The target is an M15 family peptidase from Bacteroidota: MASRSINDLHPLLAYAYGKAEMEWKLTNPKRPVPYLTATFRSMAEQTALYNQPTDKRDNDGDGKVDEADERVTNAKAGQSPHNFNPSYAFDVAFLDSKGNSVWSDLTLFNDFAKLVLKTSGITWGGNFLTLKDRPHFELTGWAGMPKK

The starting binder is a nanobody, numbered sequentially along its chain: QVQLVESGGGLVQAGGSLRLACIASGRTDSIFLMAWFRQAPGKEREFVAAIEWDRGITYYGESVKGRFTISRDNAKNTVYLQMNRLKPEDTAVYFCAASPYPSIMPDRRGRYKFWGQGTQVTVSS

Structure prediction before any mutation:
């Protein structure tokens, strides 16, 4: 089962998220608030997400299959920090006062990342060199850590 | 393992309202996110709105924000799309979709495992 629980996170990530969330609420009381959109992701879920662009469907009617706008993830099962338990990654979005998610406002992601990154040992997906992933935070060096 | 059946489509004058419904059946305990997409002839399938099954958090595409409201009734395994102030540009086949996966990007079609057959909405000027 996929998870959004802070209890599924590696302790450093849980600490960083909780601290950043509290500081955000104190210093940005009128802005949308952060919430976790992903923590642990199972191997089966990861495989299904990876394979969606290759399922041979023409989803936009242009006569082509596997267009970039259909890609959800570039990671195979076991190659994502989300696939570990405890999870080596979390993703966020923001929740407004009406219960709507605000998931496309880059300013919110950039400002929240500044708070999360006050904790050492965390890599923010907004700093990725090639495919930026601003909702995403992971343990620095997770690929060399113990596997479960 | 999940079946989705849409209803409520039809013909309506510009400025009018329609309410779509999507009834889920089968392994509905596996659903995490329900969404509406739409597709006009010759165009790509476009994200309209999504709602989380458990928490009720809602997501809207920019073209419908403020005019459309997604909601659900847990007891009936049903998701609704209330469409107000309809425009001719809203004319499309509307598809219900469901995902067993948490979504960071609810507007990605690849996120959704289960799809309905669609219901036609036509908005006349």
């Amino acid at each position: 089962m996929a998870s959004r629980s802070i209890n599924d996170l590696h302790p450093l990530l849980a600490y960083a998220y909780g601290k950043a969330e509290m500081e955000w609420k104190l210093t940005n009381p009128k802005r949308p608030v952060p919430y976790l959109t992903a923590t642990f992701r199972s191997m089966a879920e990861q495989t299904a997400l990876y394979n969606q662009p290759t399922d041979k469907r023409d989803n936009d009617g242009d006569g082509k299959v596997d267009e970039a706008d259909e890609r959800v993830t570039n990671a195979k099962a076991g190659q994502s920090p989300h696939n570990f338990n405890p999870s080596y990654a979390f993703d966020v979005a923001f929740l407004d006062s009406k219960g709507n998610s605000v998931w496309s406002d880059l300013t919110l992601f950039n400002d929240f990342a500044k708070l999360v990154l006050k904790t050492s040992g965390i890599t923010w997906g907004g700093n990725f060199l090639t495919l930026k992933d601003r909702p995403h935070f992971e343990l620095t060096g997770w690929a060399g850590m113990p596997k479960k | 393992q999940v079946q989705l059946v849409e209803s409520g489509g039809g013909l309506v004058q510009a400025g009018g309202s329609l309410r779509l419904a999507c009834i889920a059946s089968g392994r509905t305990d596996s659903i995490f996110l329900m969404a509406w997409f739409r597709q006009a002839p010759g165009k790509e399938r476009e994200f309209v709105a999504a709602i989380e099954w458990d928490r009720g958090i809602t997501y809207y595409g920019e073209s419908v924000k403020g005019r459309f409201t997604i909601s659900r009734d847990n007891a009936k395994n049903t998701v609704y799309l209330q469409m107000n102030r309809l425009k001719p540009e809203d004319t499309a086949v509307y598809f219900c979709a469901a995902s067993p996966y948490p979504s960071i990007m609810p507007d990605r079609r690849g996120r959704y495992k289960f799809w309905g057959q669609g219901t036609q909405v036509t908005v006349s000027s």

All structures and binding outcomes here are computer predictions based on a modelled interface, and none has been measured.

## Round 1: E52R and I104E

With E52R and I104E, the binder is predicted to bind far worse than the starting template. Its Glu52 in CDR2 forms a salt bridge with target Arg4, and Ile104 in CDR3 rests against target Asp91 and Pro135. The variant cannot be placed reliably, but both replacements would bring like charges together, a plausible cause.

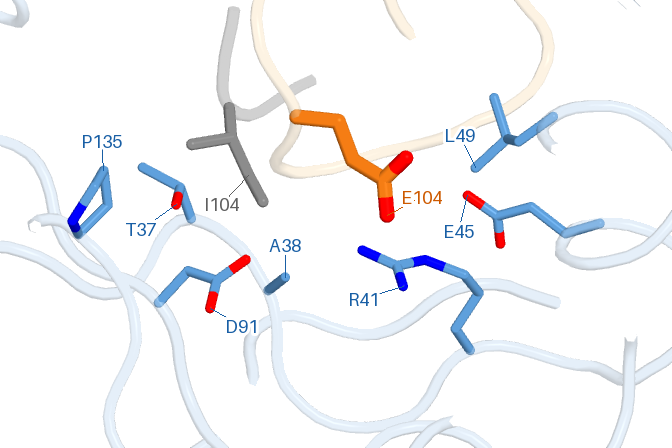
I104E overlaid on the template's pose near target Thr37, Asp91 and Pro135, with the old side chain gray, the new one orange and target residues blue. Dashes in these pictures mark polar contacts in a single prediction; a bond that most other predictions lack is treated as absent in the text.

## Round 2: R108Y and R109E

R108Y and R109E, both in CDR3, send computed binding sharply down. In the template, Arg108 hydrogen-bonds to the backbone of target Arg71, and Arg109 pairs with target Asp69. No dependable pose emerges; losing two positive charges and adding a negative one probably suits this acidic loop poorly.

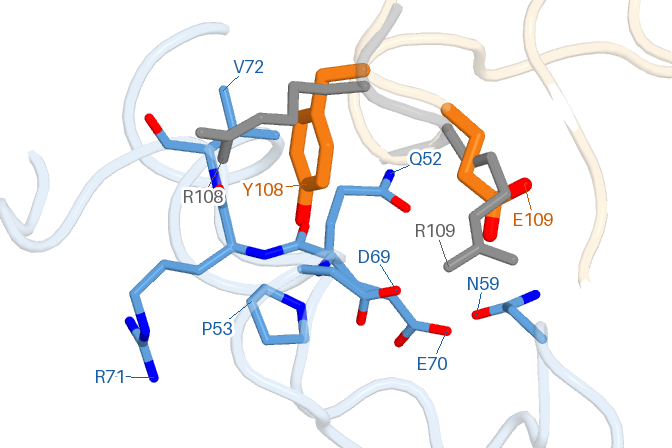
R108Y and R109E overlaid on the template's pose beside target Asp69, Glu70 and Arg71.

## Round 3: I57G and P102M

The variant carrying I57G and P102M is predicted to bind much worse. Binder Ile57 lies against target Tyr35, Leu95 and Ser101, while Pro102 meets target Ala2. Glycine removes a hydrophobic side chain and methionine frees a constrained CDR3 backbone. Either could explain the uncertain pose.

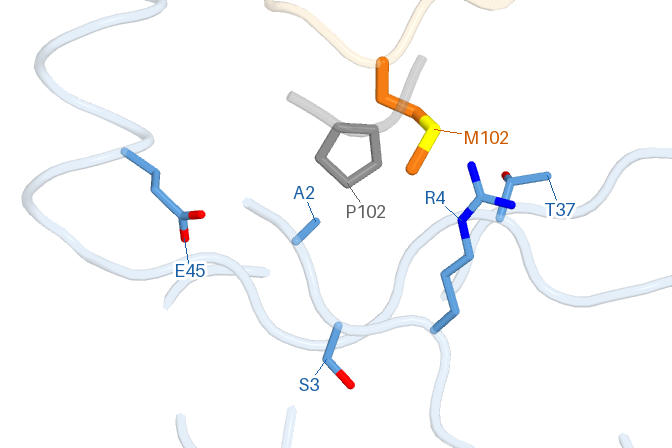
P102M near target Ala2, Ser3 and Arg4.

## Round 4: I57V and G110F

Computed binding falls steeply with I57V and G110F, and the pose is unresolved. Valine offers less surface to the target patch around Leu95. Binder Gly110 only grazes target Gln52, Glu70 and Val72, but a bulky ring there could crowd the interface or distort CDR3.

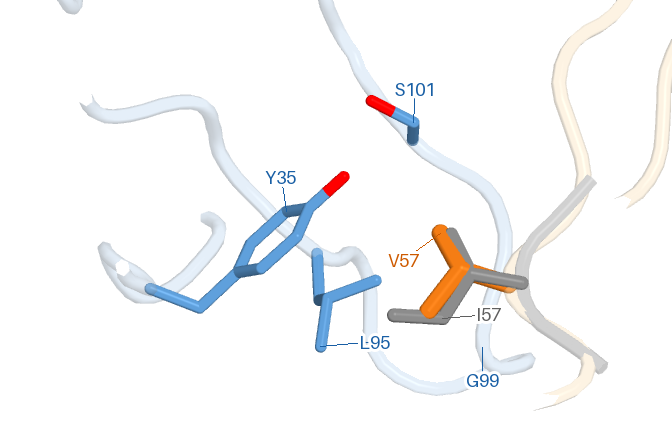
I57V beside target Tyr35, Leu95 and Ser101.

## Round 5: Y59H and S103G

Y59H with S103G is predicted to bind far worse. The template's Tyr59 hydrogen-bonds to target Tyr35 and leans on Ser101 and Trp103, whereas binder Ser103 merely brushes target Arg4. With no trustworthy pose, one can only infer that histidine covers less surface or that glycine loosens CDR3.

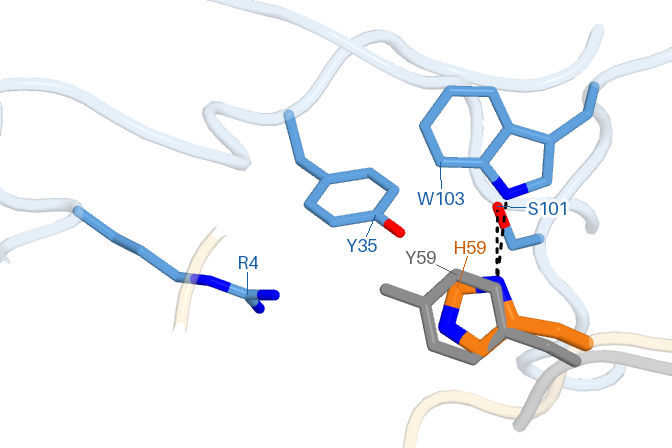
Y59H among target Tyr35, Ser101 and Trp103.

## Round 6: T58S and I104V

With T58S and I104V, computed binding goes up, and this variant becomes the template. Binder Ser58 keeps the backbone-to-backbone hydrogen bonds with target Gly99 and Ser101, though threonine's other bonds to Gly99 and Asn100 disappear. Val104 touches target Thr37 in place of Asp91 and Pro135, and binder Arg55 gains a hydrogen bond to the backbone of target Leu36. The smaller side chains may let the loops settle differently, but neither can be credited alone.

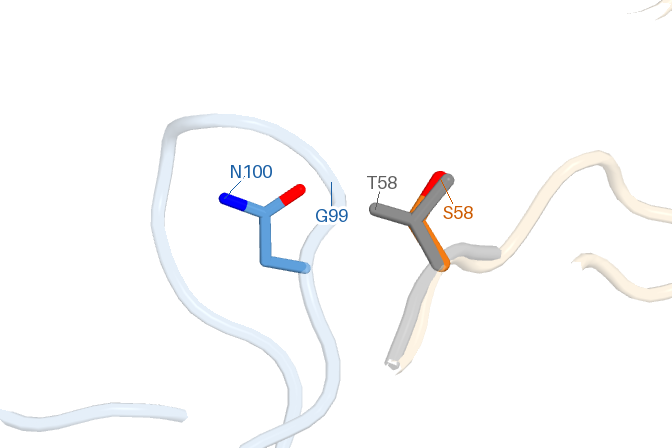
T58S next to target Gly99 and Asn100.

## Round 7: D54L and G110A

D54L and G110A yield a design predicted to bind much worse, with no reliable placement. Leucine cannot keep the salt bridge that binder Asp54 makes with target Arg4 in this template. Binder Gly110 hardly reaches target Gln52, so any cost from alanine may lie in loop shape.

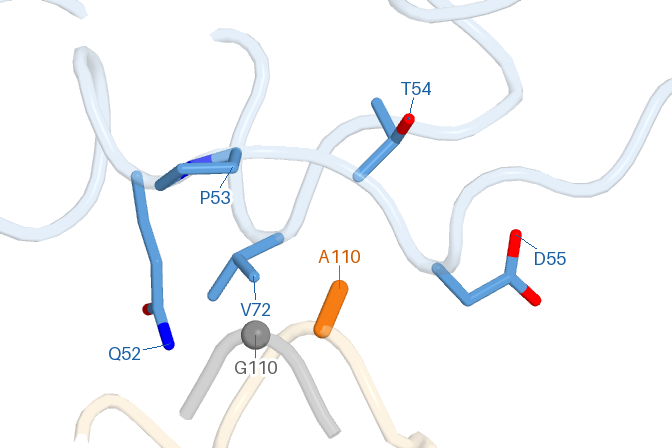
G110A near target Gln52, Pro53 and Val72.

## Round 8: V104I and M105F

Computed binding rises sharply with V104I and M105F, making this the template. The pose shifts, and the restored Ile104 reaches target Ala93, Phe109 and Pro135 as well as Thr37. Binder Phe105 lies against Pro135, where methionine had touched target Val72. Together they appear to cover a largely nonpolar patch more fully.

Elsewhere, binder Phe32 and Asp54 trade target Arg4 for Met1, giving up Asp54's salt bridge. Binder Tyr101 gains target Gln52, and Arg55 leaves target Tyr35.

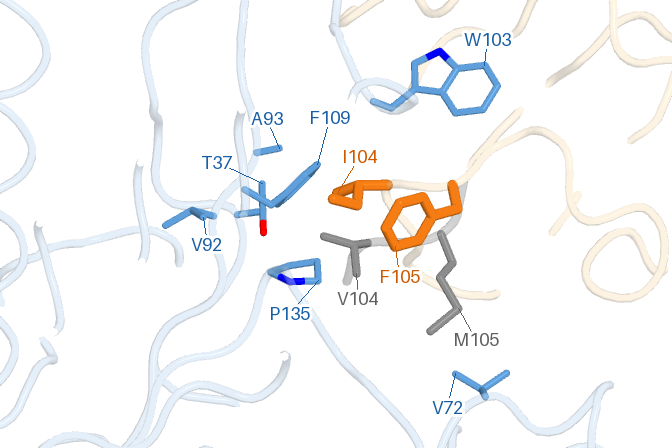
V104I and M105F against target Thr37, Ala93, Phe109 and Pro135.

## Round 9: F105I and G110Y

After F105I and G110Y, the binder is predicted to bind far worse and has no settled pose. Isoleucine removes the flat ring that meets target Pro135. Tyrosine adds bulk where glycine just skims target Gln52. Every replacement of Gly110 so far accompanies a large drop, though always alongside another change.

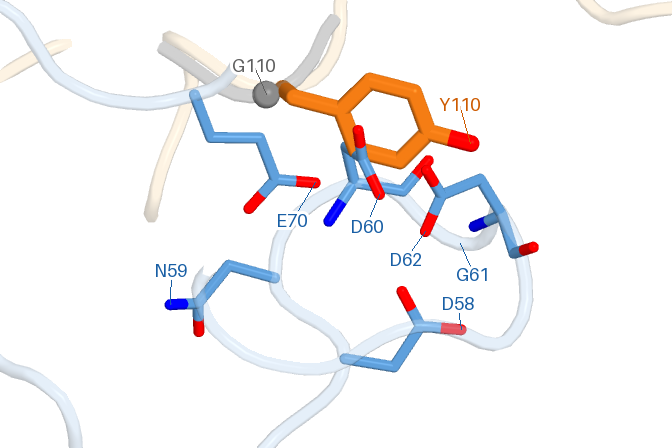
G110Y overlaid on the template's pose near target Asn59, Asp60 and Glu70.

## Round 10: F105L and P106D

F105L and P106D drive computed binding far down. In the template, Phe105 covers target Pro135 and Pro106 sits against target Trp103, two favorable pairings of proline with an aromatic ring. The variant's position is uncertain, but it would lose both and put a charge beside the tryptophan.

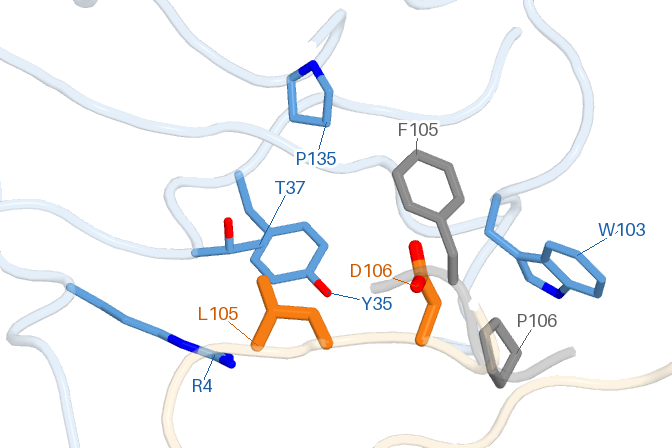
F105L and P106D overlaid on the template's pose near target Trp103 and Pro135.

## Round 11: F32I and Y59F

The F32I and Y59F variant is predicted to bind worse. In CDR1, Ile32 makes no lasting contact where phenylalanine touched target Met1. Binder Phe59 keeps tyrosine's contacts with target Ser101 and Trp103. Binder Ile57 gains target Leu95, while Tyr101 loses target Val72. The lost contacts may explain the decline, though the missing hydroxyl could also matter.

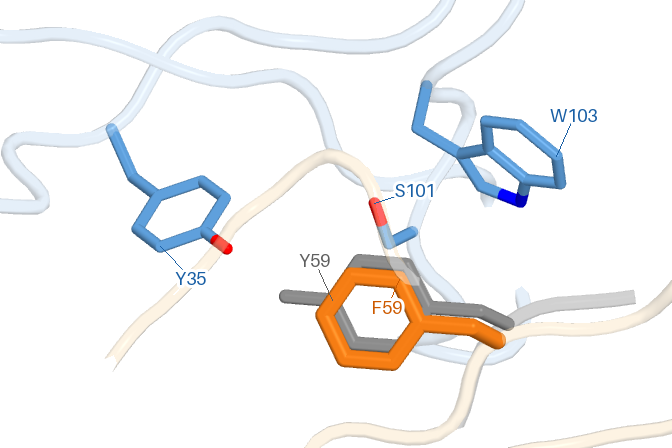
Y59F beside target Tyr35, Ser101 and Trp103.

## Round 12: E52D and Y59H

Computed binding drops heavily with E52D and Y59H, leaving no credible pose. Aspartate keeps the charge of binder Glu52 but may be too short to reach target Arg4. Histidine again replaces the larger ring lying against target Ser101 and Trp103, so it may account for the loss instead.

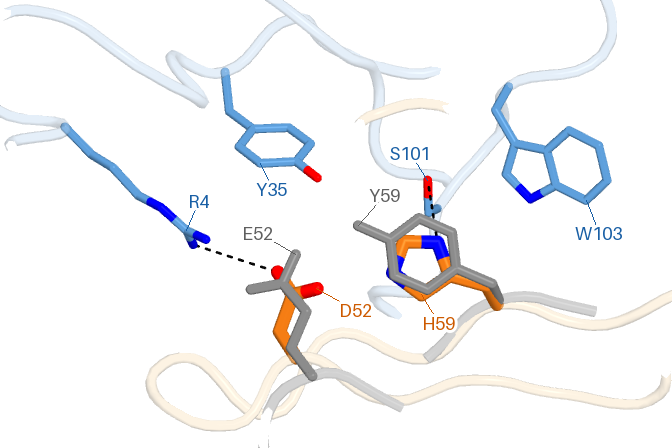
E52D and Y59H near target Arg4, Tyr35, Ser101 and Trp103.

## Round 13: D54N and R111K

Together, D54N and R111K are predicted to bind much worse. Binder Asn54 retains only a faint contact with target Met1. Arg111 in the template hydrogen-bonds to the backbone of target Glu70 and Arg71 and rests on Glu70 and Val72; lysine only skims that loop. Binder Tyr101 also loses Val72. Positive charge alone seems insufficient, perhaps because arginine's broad tip offers more hydrogen-bond donors.

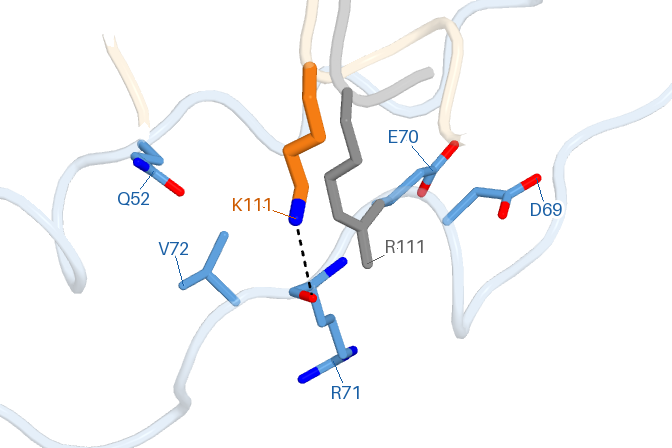
R111K beside target Glu70, Arg71 and Val72.

## Round 14: S58N and Y101W

With S58N and Y101W, computed binding goes down. Binder Asn58 keeps the backbone bond to target Ser101, and Trp101 meets target Gln52 and Val72 as tyrosine does. Binder Ile57 gains target Leu95, and Asp54 loses target Met1. These small differences do not clearly explain the result.

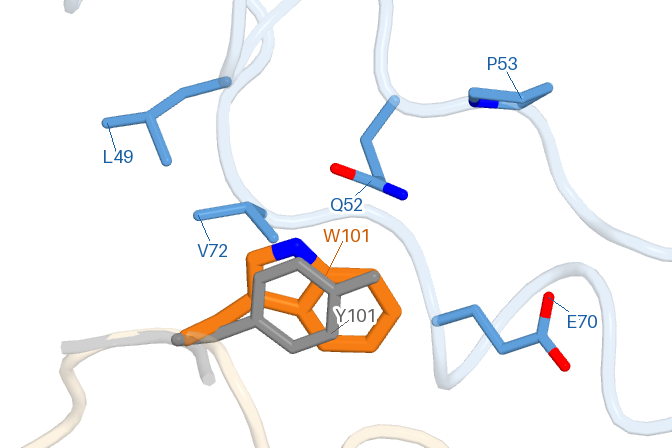
Y101W near target Leu49, Gln52 and Val72.

## Round 15: R55W and Y59W

R55W paired with Y59W is predicted to bind far worse, and no convincing pose is found. Binder Arg55 presses against target Arg4, so tryptophan should remove a repulsion. However, its bulk may fit poorly there, or at binder position 59 against target Ser101 and Trp103.

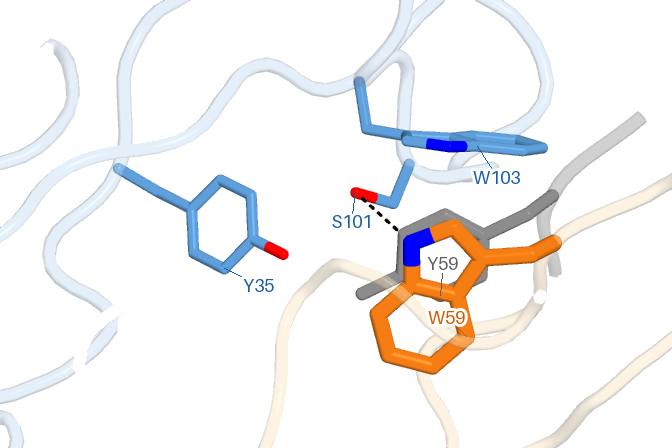
Y59W among target Tyr35, Ser101 and Trp103.

## Round 16: R55H and Y112R

A large fall in computed binding follows R55H and Y112R. Histidine should ease the repulsion with target Arg4, and binder Tyr112 has only a marginal contact with target Asn59. The old contacts do not explain the fall, and the new pose is too uncertain to help.

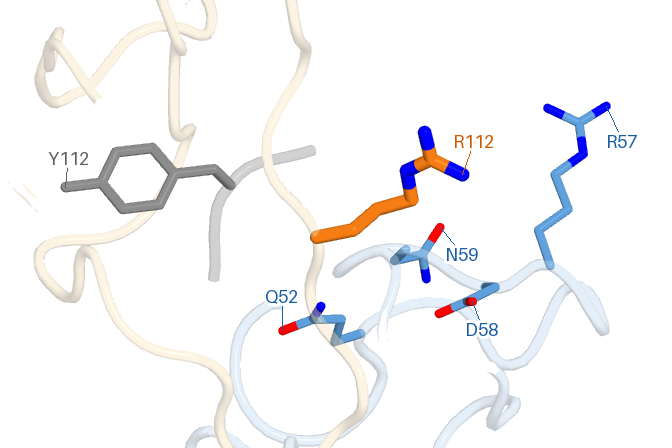
Y112R overlaid on the template's pose near target Arg57, Asp58 and Asn59.

## Round 17: R55Y and Y101I

With R55Y and Y101I, the design is predicted to bind better and becomes the template. Binder Tyr55 lies against target Met1 and Arg4 and hydrogen-bonds to the backbone of Ala2, without the former charge repulsion. Ile101 keeps target Val72 but gives up Gln52, while binder Ile57 exchanges target Tyr35 for Leu95. Tyrosine's particular fit is a plausible source of the gain, although the two replacements are not separated.

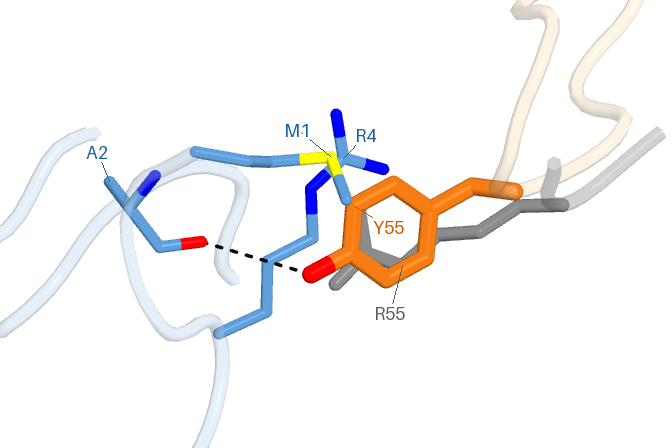
R55Y against target Met1, Ala2 and Arg4.

## What the target wants

The best design overall comes from round 17 and carries R55Y, T58S, Y101I and M105F. It has a confidently modelled interface and is predicted to bind far better than the start.

Its sequence is: QVQLVESGGGLVQAGGSLRLACIASGRTDSIFLMAWFRQAPGKEREFVAAIEWDYGISYYGESVKGRFTISRDNAKNTVYLQMNRLKPEDTAVYFCAASPIPSIFPDRRGRYKFWGQGTQVTVSS

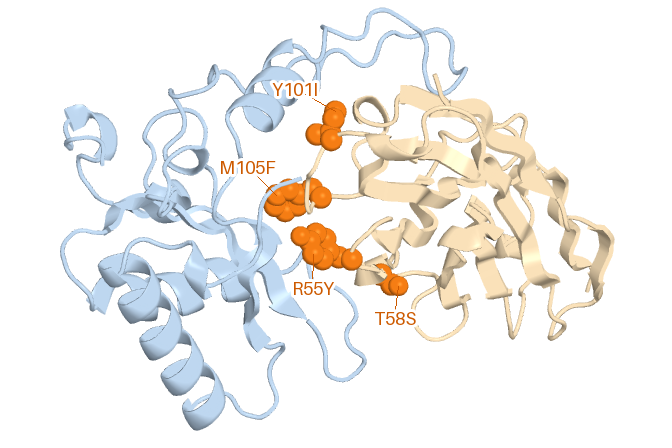
The final complex, with the target pale blue, the binder pale orange and side chains that differ from the start as orange spheres.

The predictions favor a nonpolar center. Binder Ile104 covers target Thr37, Ala93, Phe109 and Pro135, with Phe105 also on Pro135. Binder Phe47, Tyr59, Pro106 and Asp107 surround target Trp103. Nearby, binder Ile57 meets target Leu95, and a small residue at 58 pairs its backbone with target Ser101. Binder Ile101 and Pro102 add hydrophobic contacts with target Val72 and Leu49.

At the edges, the predictions favor complementary charge. The target's N-terminus suits binder Glu52 opposite Arg4, with Asp54 at Met1 and a neutral, hydrogen-bonding tyrosine at 55. Its acidic loop suits arginines: binder Arg108 and Arg111 meet Asp69, and Arg109 meets Asp60.

The changes to avoid are reversing those charges, putting acids at binder positions 104 or 106, shrinking Ile57, swapping Phe105 for a branched aliphatic residue, and replacing Tyr59 or Gly110. Even the conservative E52D and R111K accompany large predicted losses. Because every replacement comes in a pair, each single-position preference remains an inference.